Interviewer: How does a small protein grip a mostly helical surface where greasy side chains lie among charged and polar ones? That is the problem at this site on a Legionella integrating conjugative element protein of the PFL_4709 family.

The target sequence is: MMILFNSDLALSQIRSLKTIELFTLTTMPCSLGHYPVAVCLMDKKRLLDSTLDAELPPQLLQEIVKKSANDYRAFFNCELKAETYQLVYLPAVVFNGEAVMYGVSEIEKAVALWEVRHD

The starting minibinder is: MSAKFIMNVEVNGKNYELWEADSDDDMGLYFSKSPDGKVLPFEFPGLDDDKLKERFTKKVERE

Modelled complex:
Amino acid sequence: MMILFNSDLALSQIRSLKTIELFTLTTMPCSLGHYPVAVCLMDKKRLLDSTLDAELPPQLLQEIVKKSANDYRAFFNCELKAETYQLVYLPAVVFNGEAVMYGVSEIEKAVALWEVRHD
Amino acid sequence: MSAKFIMNVEVNGKNYELWEADSDDDMGLYFSKSPDGKVLPFEFPGLDDDKLKERFTKKVERE
């Protein structure tokens, strides 16, 4: 019977880092590198809302909101996640839906720091 | 299509209008109009008007 520890190590490493989520602002620089990062722009709703004025006709308000519905829904999901993670500062990087790192938005640096601590 | 008015909600003596912006099977997208001129989009699963009113009231009271 063969045992390939290299295959087991590769599977372990894949299970070690599964997801990366970046919570930031449109005004903050970031560098994603080559990682598949889910990005939440926490000031996005303020920007979307800037075109909504109560003096506008309700039909126009509806059209504006409906045109941006995907952006609103994405923001509300980000808001729910930030609340679930109990984030208190930005920028924040969340690893595997559980480990929060603050004050870093260069993802290659954040991953390197996370790997040092994951042991 | 025309805008869809849902209801008026009074919170702390102020009247808010609730409007539907986009229907969805899971989560409807709405907006409120406040008496001070704010228009605020929000989501609600669209279960019933009593739950919509209750959730909106709690949201406004939190602010």

Designer: It begins by laying its strands against that surface. All structures and binding outcomes here come from computation, not measurement. Mutations always refer to the binder, and the residues they touch belong to the target.

Interviewer: What does p.Leu29Ile do?

Designer: Leu29, on strand 3, rests against target Val65, Ala69 and Tyr72. The mutation is predicted to be tolerated, without gain, so leucine stays. Isoleucine meets Ala69, Arg73 and Phe76, apparently trading one patch for a comparable one.

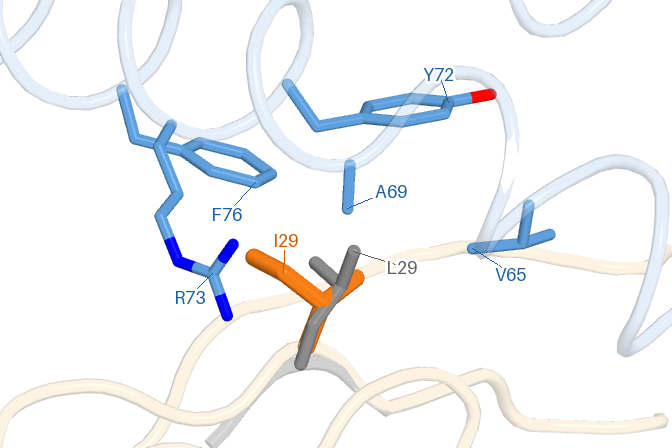
Binder p.Leu29Ile, old side chain gray and new orange, with target Val65, Ala69, Tyr72, Arg73 and Phe76 in blue. The close-ups each come from a single predicted structure, whose polar contacts are dashed; the description keeps to bonds found in a majority of the models.

Interviewer: And p.Glu43Tyr, on strand 4?

Designer: Glu43 lies against target Arg73 and Phe76. The variant ranks worse. Tyrosine keeps both contacts, but binder Met27 loses its backbone hydrogen bond to Arg73. Removing a negative charge beside that arginine may be the cost.

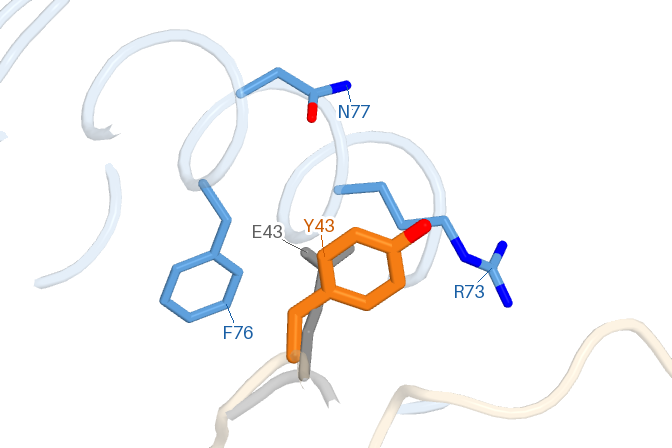
Binder p.Glu43Tyr with target Arg73, Phe76 and Asn77.

Interviewer: What about p.Ser23Glu, p.Lys38Arg, p.Phe42Tyr and p.Phe56Val together?

Designer: Ser23 grazes target Arg73 and Phe42 grazes Phe76; the other two make no lasting contact. Computed binding goes down sharply, with no reliable bound arrangement. Shrinking Phe56 might disturb how the binder's own helix packs, but no mutation is isolated.

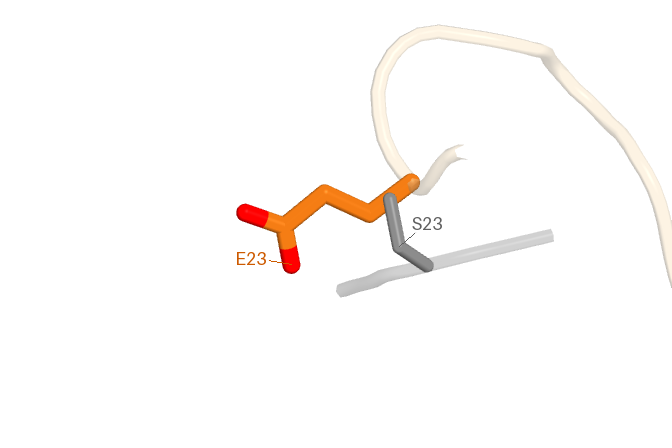
Binder p.Ser23Glu overlaid on the earlier pose, with no target residue close enough to draw.

Interviewer: How does p.Phe31Gln fare?

Designer: Phe31, on strand 3, presses on target Leu61 and Gln62. The mutation is predicted to be severely damaging, and the binder's placement becomes uncertain. A flexible, polar amide probably cannot replace the ring's broad nonpolar face.

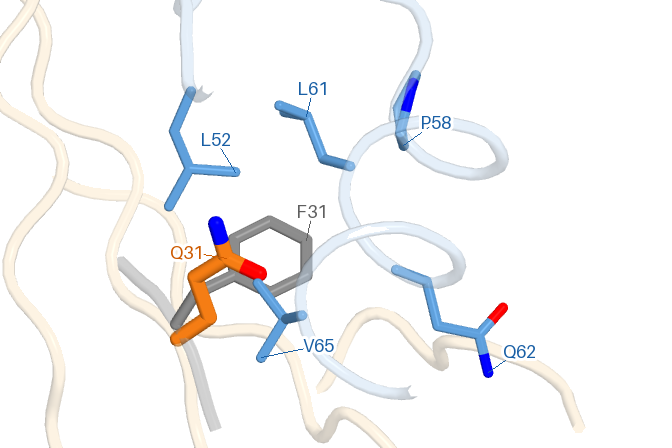
Binder p.Phe31Gln overlaid on the earlier pose, with target Leu52, Pro58, Leu61, Gln62 and Val65.

Interviewer: Suppose p.Leu29Ile comes with p.Pro41Val, p.Glu43Met and p.Thr57Ser?

Designer: Pro41, on strand 4, touches target Leu52, Val65 and Tyr72. Leu29 and Glu43 sit as before, and Thr57 has no stable contact. The modelled interface deteriorates. Val41 lacks the Leu52 contact, Ile29 reaches only Ala69 and Arg73, and Met43 retains Arg73 and Phe76. Losing the acid is again a plausible contributor.

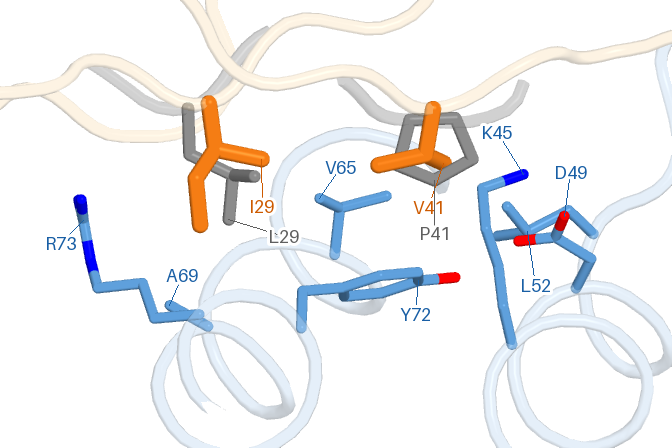
Binder p.Pro41Val and p.Leu29Ile with target residues including Leu52, Val65, Ala69, Tyr72 and Arg73.

Interviewer: What of p.Glu20Ala, p.Asp24Leu, p.Val39Leu and p.Leu40Phe?

Designer: Val39 nestles against target Leu52, Ala54 and Leu61. Glu20 skims Gln62, Asp24 skims Arg73, and Leu40 skims Lys45 and Asp49. This variant ranks far worse and has no dependable pose. Extra bulk on strand 4 could crowd the target, though that remains a guess.

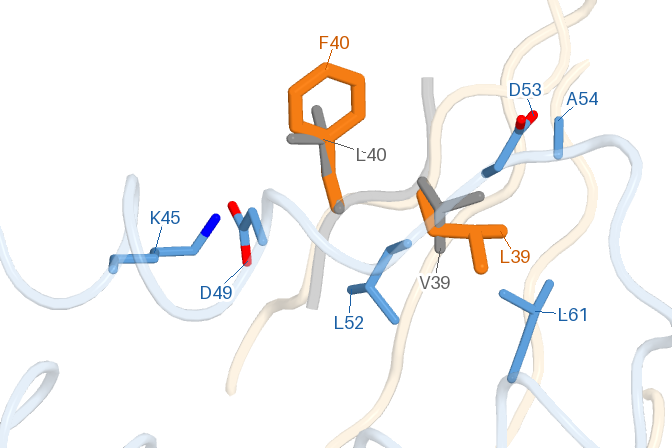
Binder p.Val39Leu and p.Leu40Phe overlaid on the earlier pose, with target residues including Lys45, Asp49, Leu52 and Leu61.

Interviewer: And p.Asp24Gly with p.Pro41Val?

Designer: Asp24, in a loop, only brushes target Arg73, while Pro41 meets Leu52, Val65 and Tyr72. Computed binding goes up, and this becomes the working design. Val41 contacts Val65, Tyr72 and Phe76 and forms a backbone hydrogen bond to Lys45, while binder Leu29 gains Arg73 and Phe76. Valine suits strands better than proline, which may help. Yet it also appears in an earlier losing combination, and glycine's flexibility could contribute.

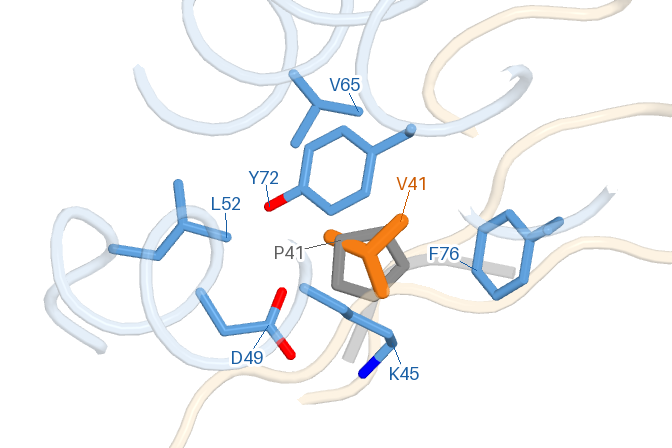
Binder p.Pro41Val with target Lys45, Asp49, Leu52, Val65, Tyr72 and Phe76.

Interviewer: From there, what do p.Ala3Ile, p.Ala21Val, p.Leu40Ala and p.Val41Tyr do?

Designer: Ala3 touches target Pro58 and Gln62, Ala21 touches Val65, and both make backbone hydrogen bonds to Gln62. Leu40 now rests on Asp49, and Val41 sits as just described. The variant is far inferior by the score, with no trustworthy placement. Enlarging three closely packed side chains may exceed the available room.

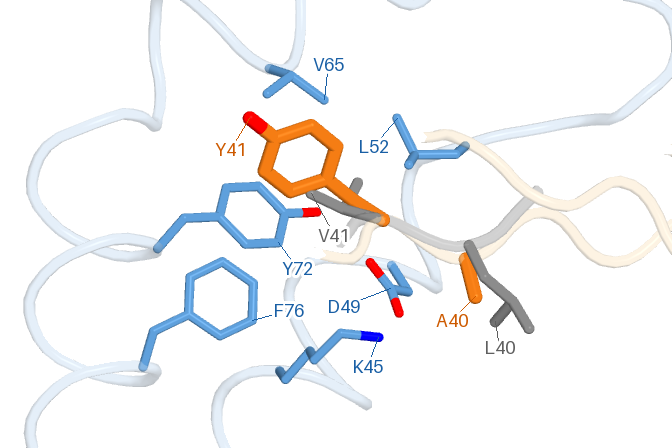
Binder p.Val41Tyr and p.Leu40Ala with target residues including Asp49, Val65, Tyr72 and Phe76.

Interviewer: What about p.Ser2Lys?

Designer: Ser2, in the opening loop, hardly reaches target Gln62. Computed binding is essentially unchanged, so serine stays. Lysine merely brushes Gln59 and Gln62, probably too lightly to matter.

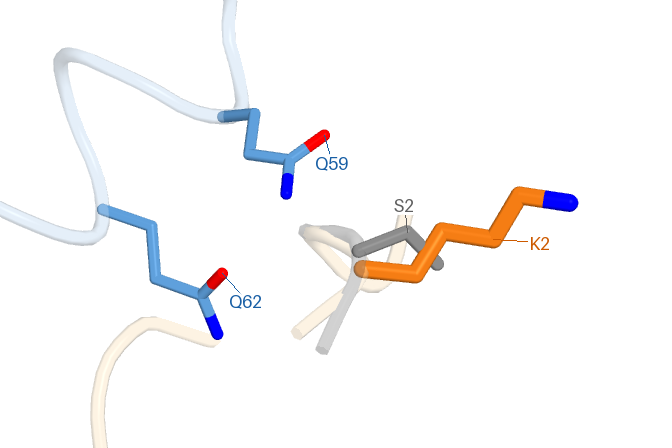
Binder p.Ser2Lys with target Gln59 and Gln62.

Interviewer: And p.Gly46Asn?

Designer: Gly46 is a loop residue without persistent target contact. The mutation is predicted to be advantageous and joins the working design. Asn46 has no steady partner either, although binder Ala3 regains a contact with target Gln59. The contacts do not really explain the gain; a less flexible loop is one possibility.

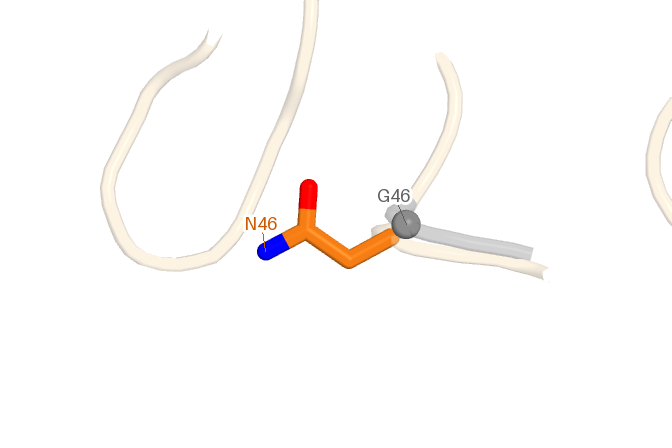
Binder p.Gly46Asn, with no target residue close enough to draw.

Interviewer: How does p.Ser2Lys behave in this background?

Designer: Here Ser2 makes a backbone hydrogen bond to target Gln62. The variant ranks about the same and is not kept. Lysine only grazes Gln62, suggesting that the bond contributes little.

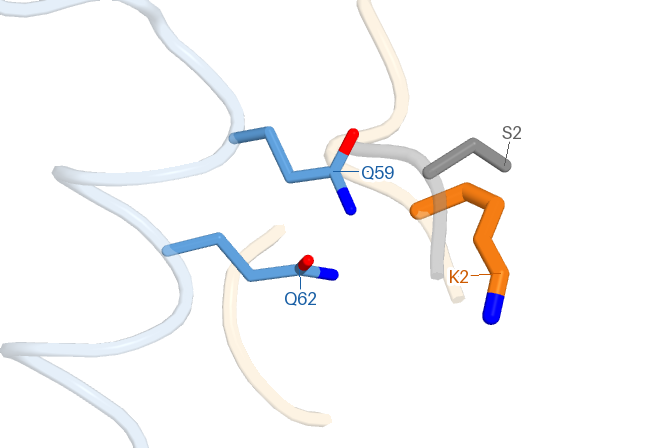
Binder p.Ser2Lys beside target Gln59 and Gln62.

Interviewer: What happens with p.Leu40Val and p.Arg62Gln?

Designer: Leu40 leans on target Asp49, while the binder's helical Arg62 has no regular target partner. The pair is predicted to be tolerated but is not carried forward. Val40 just skims Lys45 and Asp49, so close packing there seems dispensable.

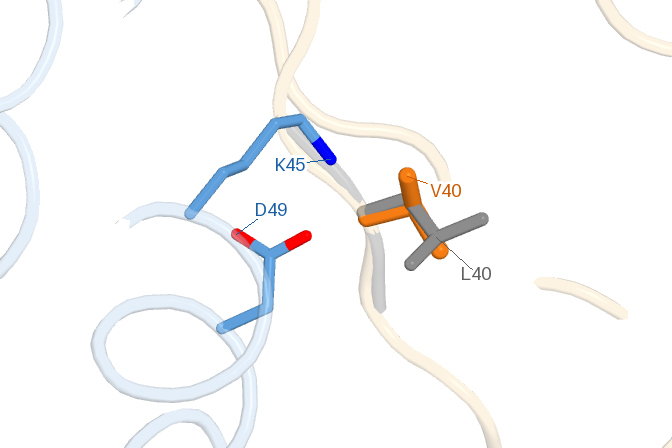
Binder p.Leu40Val with target Lys45 and Asp49.

Interviewer: And p.Ala21Thr with p.Val39Ile?

Designer: Ala21, on strand 2, touches target Val65, and Val39 touches Leu52 and Ala54. The modelled interface deteriorates greatly. Thr21 adds packing and a backbone hydrogen bond with Gln62, and Ile39 adds Leu61. Elsewhere, however, binder Ala3, Asp22 and Leu29 lose target Gln59, Lys66 and Val65, respectively. The larger side chains may prop the surfaces apart, gaining local contacts at the expense of the overall fit.

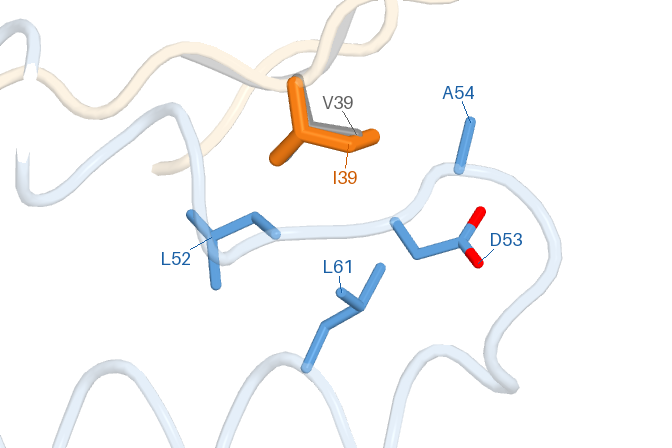
Binder p.Val39Ile with target Leu52, Asp53, Ala54 and Leu61.

Interviewer: What do p.Lys33Ala and p.Val41Arg give?

Designer: Lys33 hydrogen bonds to the backbone of target Ala54. Val41 covers Val65, Tyr72 and Phe76 and bonds to Lys45. Computed binding goes down steeply, leaving no credible pose. Alanine cannot make lysine's side-chain bond, and arginine brings bulk and charge to a nonpolar patch; either could be responsible.

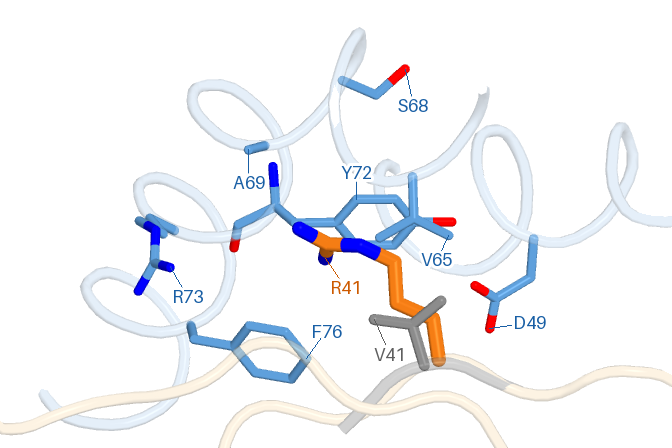
Binder p.Val41Arg overlaid on the earlier pose, with target residues including Val65, Tyr72, Arg73 and Phe76.

Interviewer: How about p.Met1Ser, p.Ser2Lys, p.Ser23Glu and p.Phe42Tyr?

Designer: Met1 lightly touches target Gln59, Gln62 and Lys66, and Ser2 has its backbone bond to Gln62. Ser23 brushes Arg73, and Phe42 brushes Phe76. The variant is superior by the score, and all four enter the working design. Ser1 forms a backbone hydrogen bond to Gln59, while the others make only glancing contacts. That bond, or Glu23's charge in the vicinity of Arg73, may help, but credit belongs to the group.

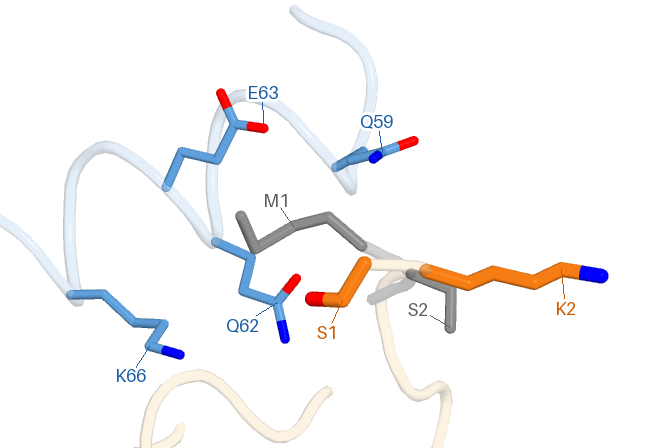
Binder p.Met1Ser and p.Ser2Lys with target Gln59, Gln62, Glu63 and Lys66.

Interviewer: What follows from p.Glu23Leu and p.Glu43Ile?

Designer: Glu23 scarcely meets target Arg73, whereas Glu43 now forms a salt bridge with it and rests on Phe76. The variant ranks worse. Ile43 touches both but cannot pair charges. Binder Val41 gains a backbone bond to Asp49, while Leu29 loses Phe76. Nonpolar contact seems a poor substitute for acid near this arginine.

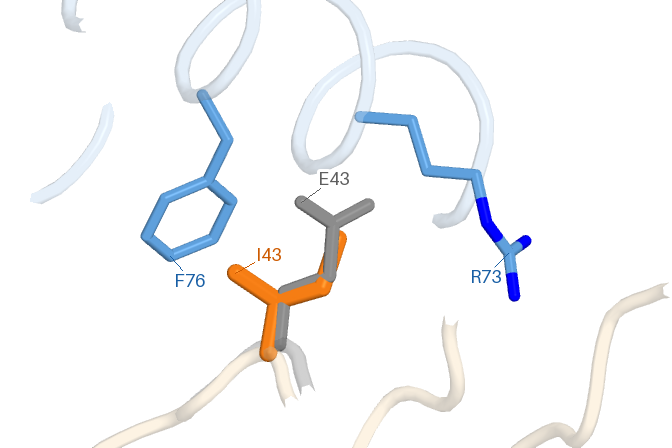
Binder p.Glu43Ile with target Arg73 and Phe76.

Interviewer: And p.Asp22Asn, p.Leu40Arg, p.Val41Glu and p.Glu43Asn?

Designer: Asp22 and Glu43 both form salt bridges with target Arg73, and touch Lys66 and Phe76, respectively. Leu40 meets Asp49, and Val41 occupies its nonpolar patch. The combination is predicted to be highly damaging, with no convincing bound structure. Removing both bridges while putting a carboxylate against hydrophobic residues is a likely explanation.

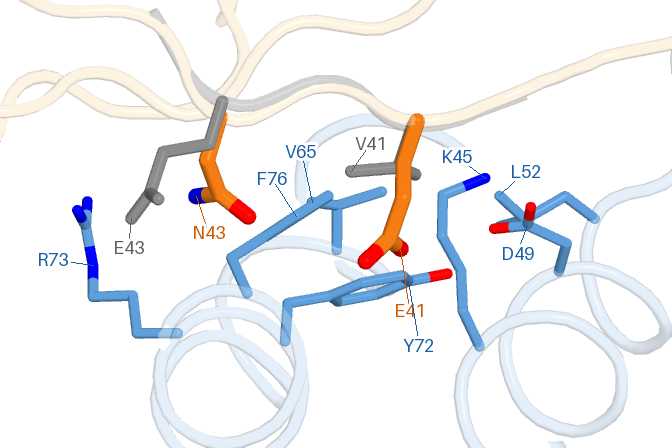
Binder p.Val41Glu and p.Glu43Asn overlaid on the earlier pose, with target residues including Val65, Tyr72, Arg73 and Phe76.

Interviewer: What about p.Leu29Phe, p.Phe31Tyr, p.Gly37Phe and p.Glu43Ser?

Designer: Leu29 spans target Val65, Ala69, Tyr72, Arg73 and Phe76, and Phe31 covers Pro58, Leu61 and Gln62. Gly37 grazes Ala54, and Glu43 bridges to Arg73. Computed binding goes down a long way. Phe29 lacks Val65 and Phe76. Tyr31 hydrogen bonds to Pro58's backbone but packs only against Leu61, Phe37 still just grazes Ala54, and Ser43 keeps only Phe76. Arg73 also loses its salt bridge with binder Asp22 and its hydrogen bond with Met27. Bulkier rings and the missing acid may together unsettle the fit.

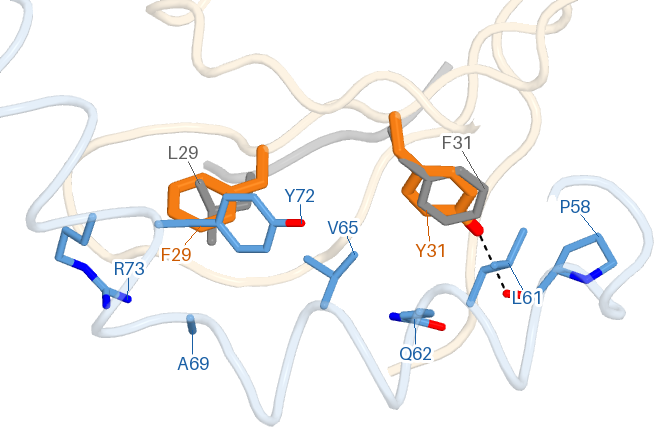
Binder p.Leu29Phe and p.Phe31Tyr with target residues including Pro58, Leu61, Ala69, Tyr72 and Arg73.

Interviewer: Which design comes out best overall?

Designer: The one carrying p.Met1Ser, p.Ser2Lys, p.Ser23Glu, p.Asp24Gly, p.Pro41Val, p.Phe42Tyr and p.Gly46Asn. It ranks far better than the start, and its interface is confidently predicted.

Its sequence is: SKAKFIMNVEVNGKNYELWEADEGDDMGLYFSKSPDGKVLVYEFPNLDDDKLKERFTKKVERE

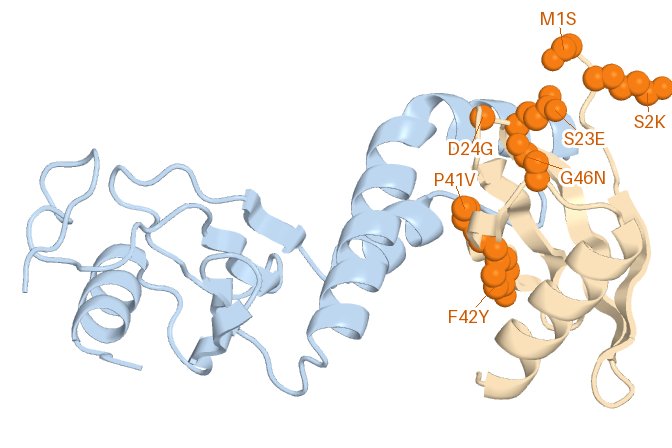
The final complex, target pale blue and binder pale orange, with side chains that differ from the start as orange spheres.

Interviewer: So what does this target want from a binder?

Designer: The predictions favor a closely fitted nonpolar face on the strands. Binder Leu29 and Val41 cover target Val65, Tyr72 and Phe76; Phe31 covers Pro58, Leu61 and Gln62; and Val39 meets Leu52 and Ala54. Binder Trp19 adds contact with Pro58, and alanines fit at positions 3 and 21.

Around that face, they favor acids at binder positions 22 and 43 to pair with target Arg73, along with hydrogen bonds from binder Ser1, Met27, Lys33 and Val41 to target Gln59, Arg73, Ala54 and Lys45, respectively. Binder position 2 tolerates lysine, 29 isoleucine and 40 valine.

They disfavor trading the ring at position 31 for a polar amide, or giving up the acid at 43. On evidence from combined mutations only, they also argue against charge or a large ring at 41, and against extra bulk at 3, 21, 29 and 39.